A nanobody against the UPF0250 protein ENK20_04230

The very last residue of the target, a leucine, ends a hydrophobic strand in the middle of the binding site. Around it lie neighbouring strands, a helix, the N-terminal segment and a short loop. The target is the UPF0250 protein ENK20_04230 from Gammaproteobacteria, and the binder is a 117-residue nanobody. Every structure and effect described here comes from prediction, and none has been measured.

Target sequence: MAGDRLELPGIEFPCDFAVKAIGPAGGGLEGEVVAVVRRHAPDLGEGAVRTRPSAGGRYLAVTVRLRARSREQLERIYRELHALESVLMVL

Starting nanobody: DVQLVESGGGVVQPGGSLRLSCVASGYTSGISWMGWYRQAPGKEREKVAHINSRGYIYYADSAKGRFTISRDESKNTVYLQMNSLRPEDTAAYYCRAADEDDIEFYWGQGTLVTVSS

Predicted structure:
């Protein structure tokens, strides 16, 4: 299905990449997101994970920086993040 | 400041097709994600499909193989082509958009799809 493919023209691997997942605050989003990314990129460095709450505190953005090794690796990460019920948006 | 207007809903027989459209207006460049949800009577609203600014597309299992999401070149309109419709697809279909910078989400008012024999 064409829907699982990232459009990343001109990208060369390996590269530094940032994945952002957004969902409701207070529901364990950070832990779930980090677990998905670490399963596919176990070499996450210190400071790889950053969070930012929305102005009203209702939502949380979780950003994970990784050394992406292939397009397929990123596509698996995106697919698994989208499958999490607590995730509303992946960027 | 962002408004989403859906269209394309209606009544069709099982096996039929419909194409939904959602037009965003009032935005100034912050919309990075658009998608579709649906809510059947007595059920919670559920994800159907969405597309982000990097071109990644997600489909719920109930939509895979039958529905196709697309976005026009201007990035302010999203479509949902629904084929092989079944009575269980009967629902109000809602467009949703998000601004990643402000972490703001917007809903349309919905368009009704009824699939009945």
């Amino acid at each position: 299905m064409a829907g699982d493919r990232l459009e990343l023209p001109g990208i060369e691997f390996p590269c530094d990449f940032a994945v952002k997942a957004i969902g409701p605050a207070g529901g364990g989003l950070e832990g779930e997101v980090v677990a998905v990314v670490r399963r596919h990129a176990p070499d996450l460095g210190e400071g790889a994970v950053r969070t930012r709450p929305s102005a009203g505190g209702r939502y949380l953005a979780v950003t994970v920086r990784l050394r992406a090794r292939s397009r397929e690796q990123l596509e698996r990460i995106y697919r698994e993040l989208h499958a999490l019920e607590s995730v509303l948006m992946v960027l | 400041d962002v408004q989403l207007v859906e269209s394309g809903g209606g009544v069709v027989q099982p096996g039929g097709s419909l194409r939904l459209s959602c037009v965003a207006s009032g935005y100034t460049s912050g919309i990075s994600w658009m998608g579709w949800y649906r809510q059947a009577p007595g059920k919670e609203r559920e994800k159907v499909a969405h597309i982000n600014s990097r071109g990644y597309i997600y489909y719920a299992d109930s939509a895979k193989g039958r529905f196709t999401i697309s976005r026009d070149e201007s990035k302010n309109t999203v479509y949902l082509q629904m084929n092989s419709l079944r009575p269980e697809d009967t629902a109000a279909y809602y467009c949703r958009a998000a601004d990643e910078d402000d972490i703001e989400f917007y809903w349309g008012q919905g368009t009704l799809v009824t699939v009945s024999s």

Numbering runs sequentially along each chain, without an antibody scheme. Each mutant is built on the incumbent, the best design so far, and compared with it. Target residues are identified as such, and all others belong to the nanobody.

1. With R54Y and Y58N, both in CDR2, predicted binding is stronger, and this mutant becomes the incumbent. R54 lies against target F17 and L91. Tyrosine keeps those contacts and the backbone hydrogen bond to target E7, and trades a bond to target A18 for contact with target L6 and L8. N58 touches target H82, as Y58 does, while E100 loses its salt bridge to target K20. An aromatic ring plausibly suits the leucine-rich patch better than a charge, but the two changes cannot be credited separately.

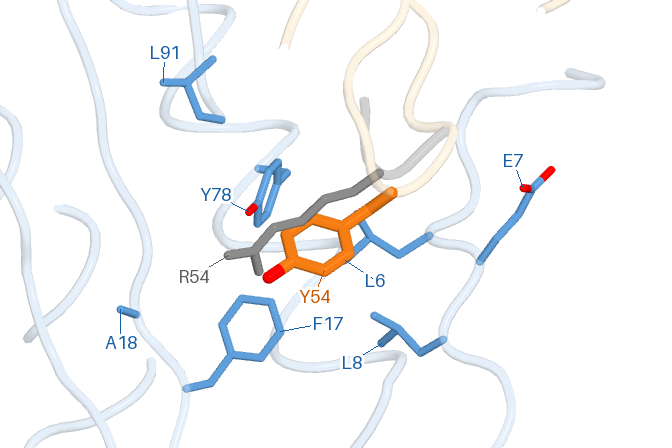
R54Y near target L6, E7, L8, F17 and L91, with the old side chain gray, the new one orange and target residues blue. In every panel, a dashed line is a polar contact in that particular model; the text follows the consensus of the predictions, so the two can differ.

2. F105N, in CDR3, makes predicted affinity much lower, and the incumbent stays. F105 covers a hydrophobic surface formed by target I22, Y59, L88 and M89. With asparagine, the model cannot place the nanobody reliably. A small amide is probably a poor cover for so much nonpolar surface.

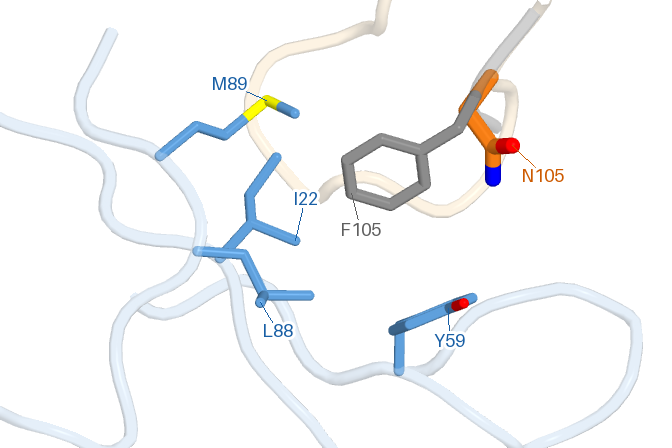
F105N laid onto the earlier design's pose, with target I22, Y59, L88 and M89.

3. Y56S in CDR2, together with D102V in CDR3, is expected to hurt, and neither is kept. Y56 spans target D4 and L6 in the N-terminal segment and target Y78 and H82 on the helix. Serine touches Y78 and hydrogen-bonds to H82 but no longer reaches the segment, where Y54 also loses target L6. Residue 102 only grazes the target in either form, so the missing ring is the likelier cause.

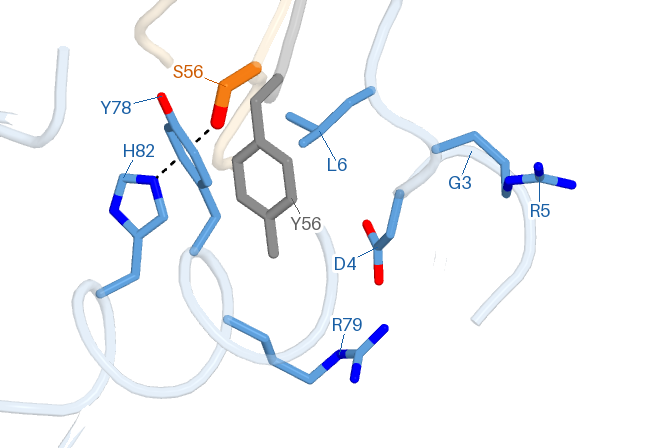
Y56S with target D4, L6, Y78 and H82.

4. For Y56R alone, predicted binding is much weaker, and tyrosine stays. The ring's contacts with target D4, L6, Y78 and H82 give way to an arrangement too uncertain to interpret. Arginine has ample length, which suggests that this spot needs a flat, uncharged side chain more than reach.

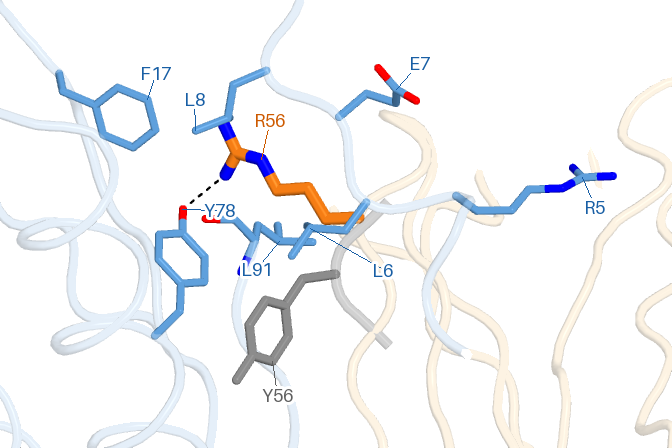
Y56R with target R5, L6, E7, L8, F17 and Y78.

5. W33Y, in CDR1, lowers predicted affinity and is dropped. Both rings touch target M89 and L91, and the only contact lost is between Y54 and target L6. The contacts at position 33 itself do not explain the result.

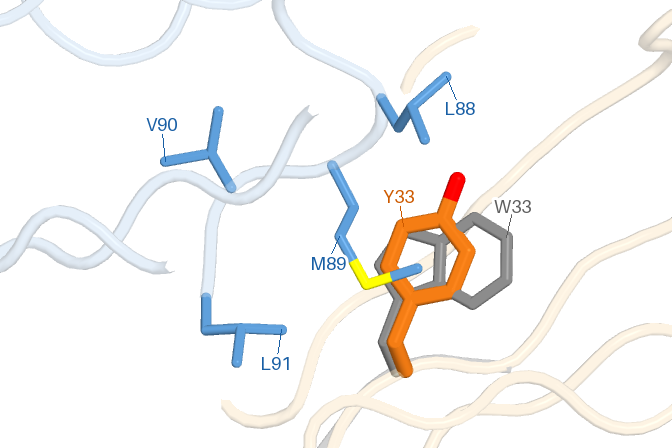
W33Y beside target M89 and L91.

6. A98L, in CDR3, is expected to help and is carried forward. Alanine reaches only target M89, whereas leucine also reaches target L91, probably filling space over the hydrophobic terminal strand. N52 now touches L91 as well. Further along CDR3, E100 and D102 gain hydrogen bonds involving the backbone, to target R52 and A55 respectively, although I103 leaves target P53.

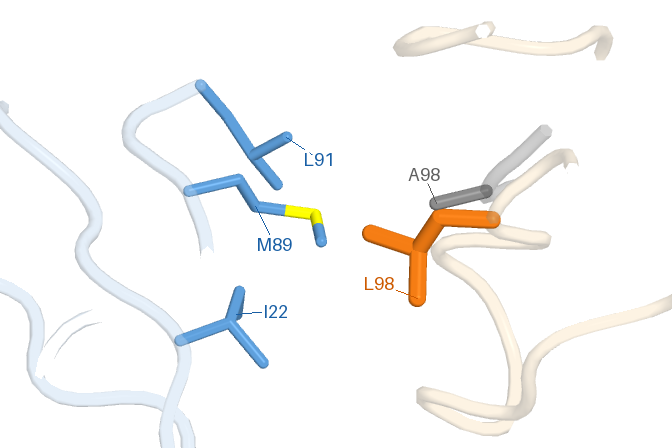
A98L with target I22, M89 and L91.

7. Combining Y56D with D102L gives much weaker predicted binding, and the incumbent holds. D56 still touches target L6, Y78 and H82 and hydrogen-bonds to the histidine, but loses target D4 and the bond to the backbone of target R79. L102 loses the backbone bond to target A55, and Y54 and F105 each shed a leucine contact. A carboxylate in these partly nonpolar surroundings is likely costly, though either change could contribute.

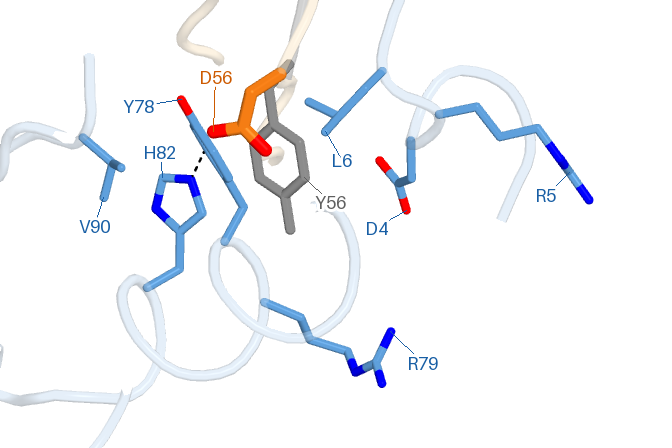
Y56D with target D4, L6, Y78, R79 and H82.

8. Y56F with R96T, at the base of CDR3, leaves predicted affinity about the same, so neither is adopted. Phenylalanine keeps the contacts with target D4, L6, Y78 and H82, giving up only the hydrogen bond to target R79. R96 just brushes target Y59, and threonine makes no lasting contact. Unless the two effects cancel, the ring at 56 matters more than its hydroxyl.

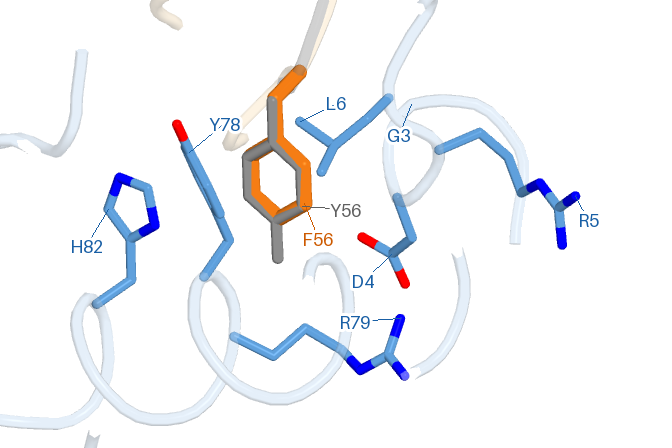
Y56F with target D4, L6, Y78, R79 and H82.

9. W33G makes predicted binding stronger and gives a new incumbent. Glycine gives up nearly all of tryptophan's contact with target M89 and L91, and F105 loses M89 too. In exchange, H50 in CDR2 meets and hydrogen-bonds to target H82, and L98 extends to target I22. With leucine now at 98, removing the ring may let its neighbours settle closer. Smaller is not simply better here, since tyrosine fares worse than tryptophan in the earlier A98 background.

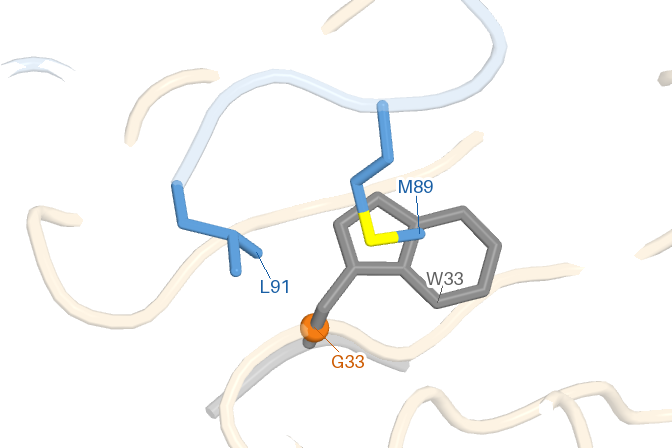
W33G beside target M89 and L91.

10. H50K and R96N together lower predicted affinity, and both are discarded. Lysine keeps histidine's contact with target M89 but loses target H82, hydrogen bond included. N96 loses arginine's light touch on target L88 and M89, while D102 and E104 lose their bonds to the backbone of the target loop at A55 and G56. Both CDR2 and CDR3 appear to loosen, and the blame cannot be divided from this mutant.

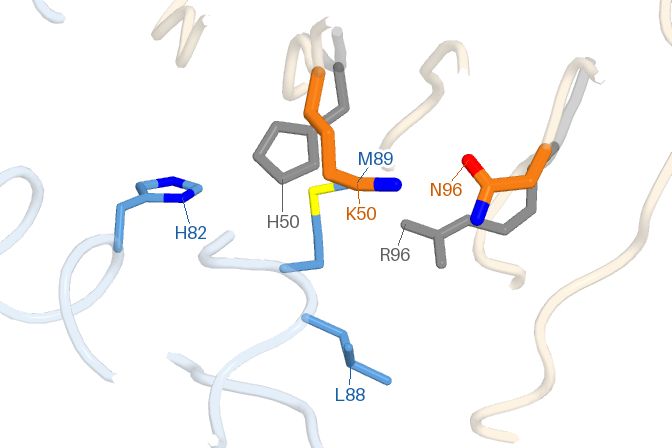
H50K and R96N with target H82, L88 and M89.

11. I57Y, in CDR2, is expected to hurt, so isoleucine remains. Tyrosine still touches target G3 but lacks isoleucine's backbone hydrogen bond to it. H50 and Y56 lose their bonds to target H82 and R79, and Y54 loses target L6. The larger ring may shift CDR2 enough to disturb several contacts at once.

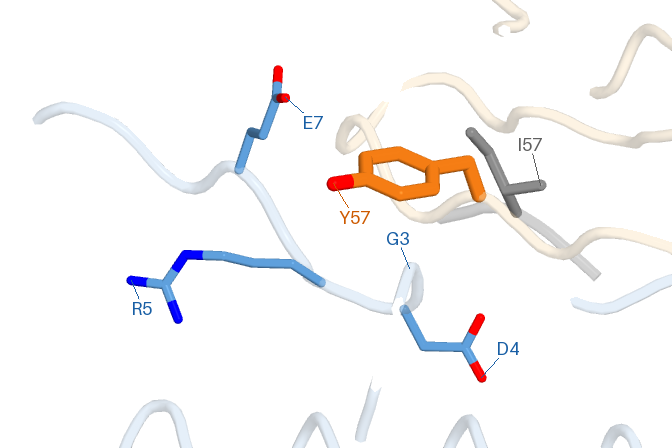
I57Y with target G3, D4, R5 and E7.

12. With S32I, in CDR1, predicted binding is weaker, and the change is not kept. Isoleucine turns serine's glancing contact with target L91 into a full one, and framework R71 gains a salt bridge to target E7, but E100 loses L91. The two side chains may compete for that leucine, though the contacts give no clear reason for the decline.

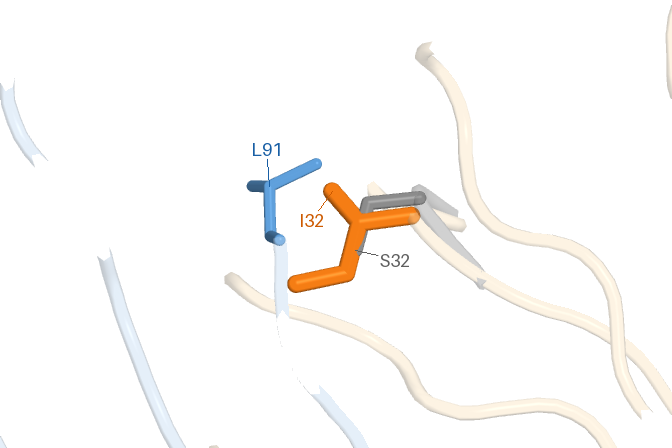
S32I beside target L91.

13. G33W paired with D102T gives lower predicted affinity, and the incumbent stands. Tryptophan regains target M89 and L91, while H50 loses target H82, reversing what happens in mutant 9. T102 only skims target S54 and A55, without aspartate's backbone bond. This supports the idea that a ring at 33 hinders H50, although the threonine may share responsibility.

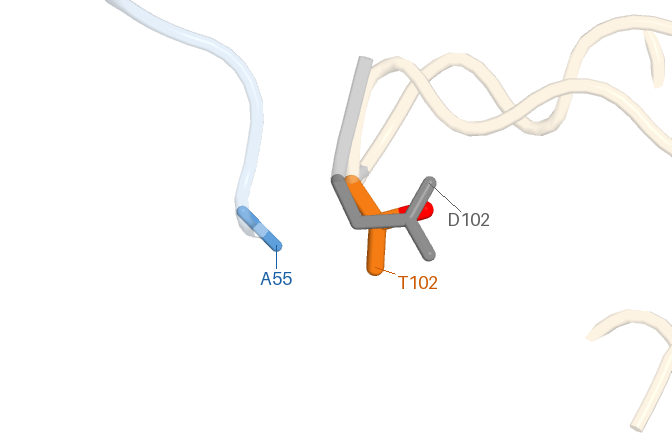
D102T beside target A55.

14. Y56F with F105I weakens predicted binding, and neither goes forward. F56 loses the hydrogen bond to target R79 but spreads further, adding contact with target R5, E75 and R79. I105 keeps target Y59 and L88 and exchanges target I22 for M89. H50 and N52 lose their bonds to target H82 and V90. Since Y56F appears tolerated in mutant 8, suspicion falls on the lost ring at 105, though the backgrounds differ.

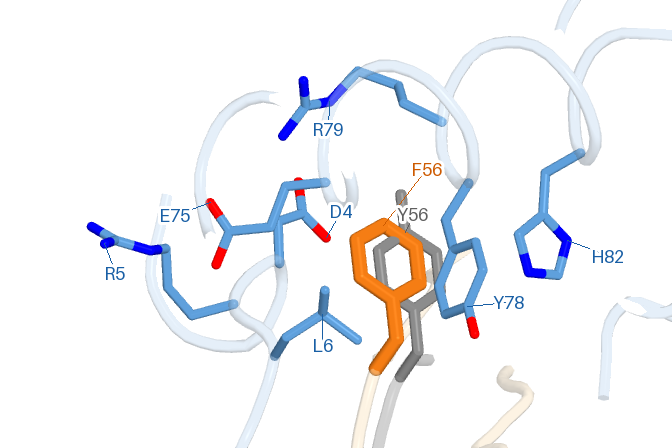
Y56F with target D4, R5, L6, E75, Y78, R79 and H82.

15. D101N, in CDR3, leaves predicted binding essentially unchanged, and aspartate is retained. Both residues hydrogen-bond to target R52 through their own backbone, which probably explains why the charge matters so little.

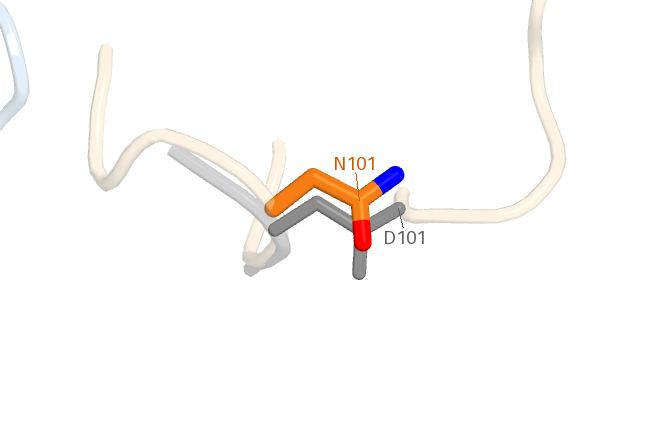
D101N, with no target residue close enough to be drawn.

16. For N52F, in CDR2, predicted affinity is much lower, and asparagine stays. N52 hydrogen-bonds to the backbone of target V90 and touches target L91. Phenylalanine cannot make that bond and instead lies against target H82 and M89, both of which H50 loses. The ring seems to remove a polar anchor and displace its neighbour at once.

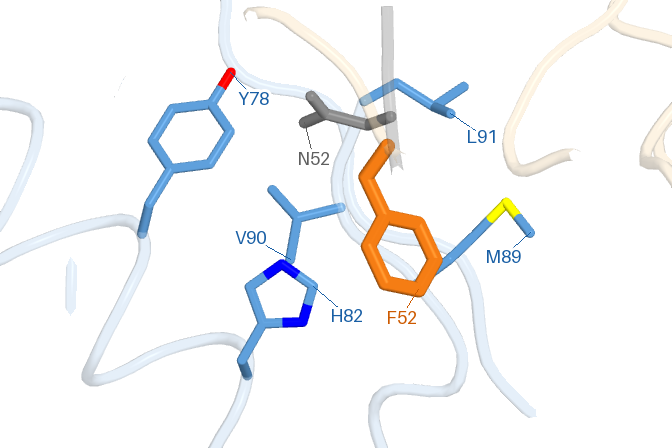
N52F with target Y78, H82, M89, V90 and L91.

17. R96N alone is expected to hurt badly and is not adopted. Arginine only grazes target L88 and M89, and asparagine still grazes M89, yet H50 loses target H82 and D102 its bond to target A55. An indirect effect on loop shape is possible. The contacts do not explain why the same change costs less alongside H50K, or why threonine appears tolerated in mutant 8.

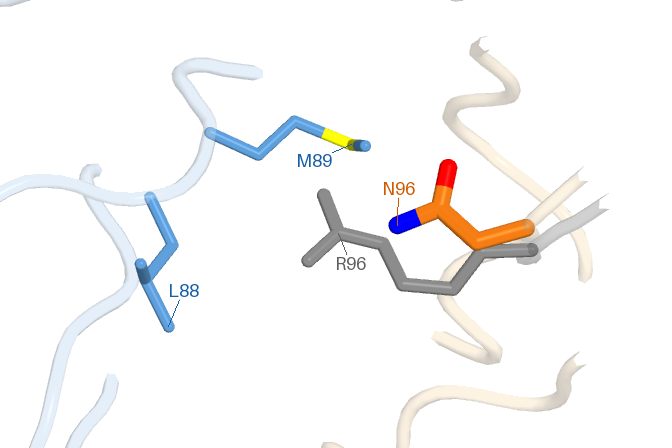
R96N beside target L88 and M89.

The best design overall is mutant 9, which carries W33G, R54Y, Y58N and A98L. Its predicted binding is much stronger than that of the starting nanobody, and its interface is modelled with confidence.

Final nanobody: DVQLVESGGGVVQPGGSLRLSCVASGYTSGISGMGWYRQAPGKEREKVAHINSYGYINYADSAKGRFTISRDESKNTVYLQMNSLRPEDTAAYYCRALDEDDIEFYWGQGTLVTVSS

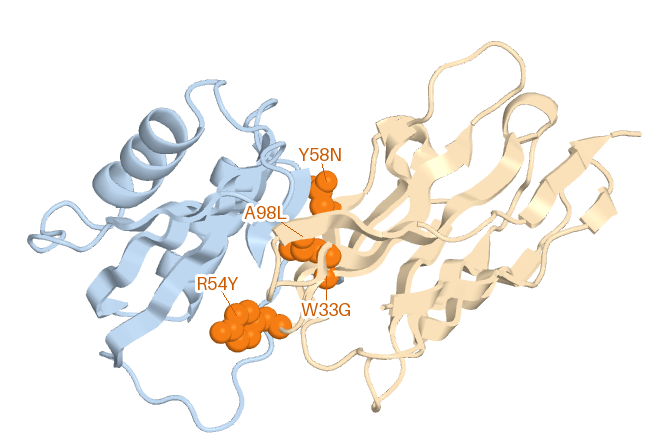
The final complex, with the target pale blue, the nanobody pale orange and side chains that differ from the start as orange spheres.

Against this target, the predictions favor hydrophobic coverage held in place by a few hydrogen bonds. Position 56 wants an aromatic ring between the target's N-terminal segment and helix, and position 105 wants phenylalanine over target I22, Y59 and L88, with I103 alongside. Leucine suits 98, above target M89 and L91, and glycine is then preferred to tryptophan at 33. Tyrosine at 54, tested only with N58, fits the patch around target L6, L8 and F17.

The favored polar anchors are N52 to the backbone of target V90, H50 to target H82, and the main chain of I57 to target G3. Residues 100 to 104 add bonds to target K20, R52 and the loop from A55 to R58, with the charge at 101 dispensable. The predictions argue against small or charged residues at 56, asparagine at 96 or 105, and added bulk at 32, 52 or 57, where an extra contact does not make up for those its neighbours lose.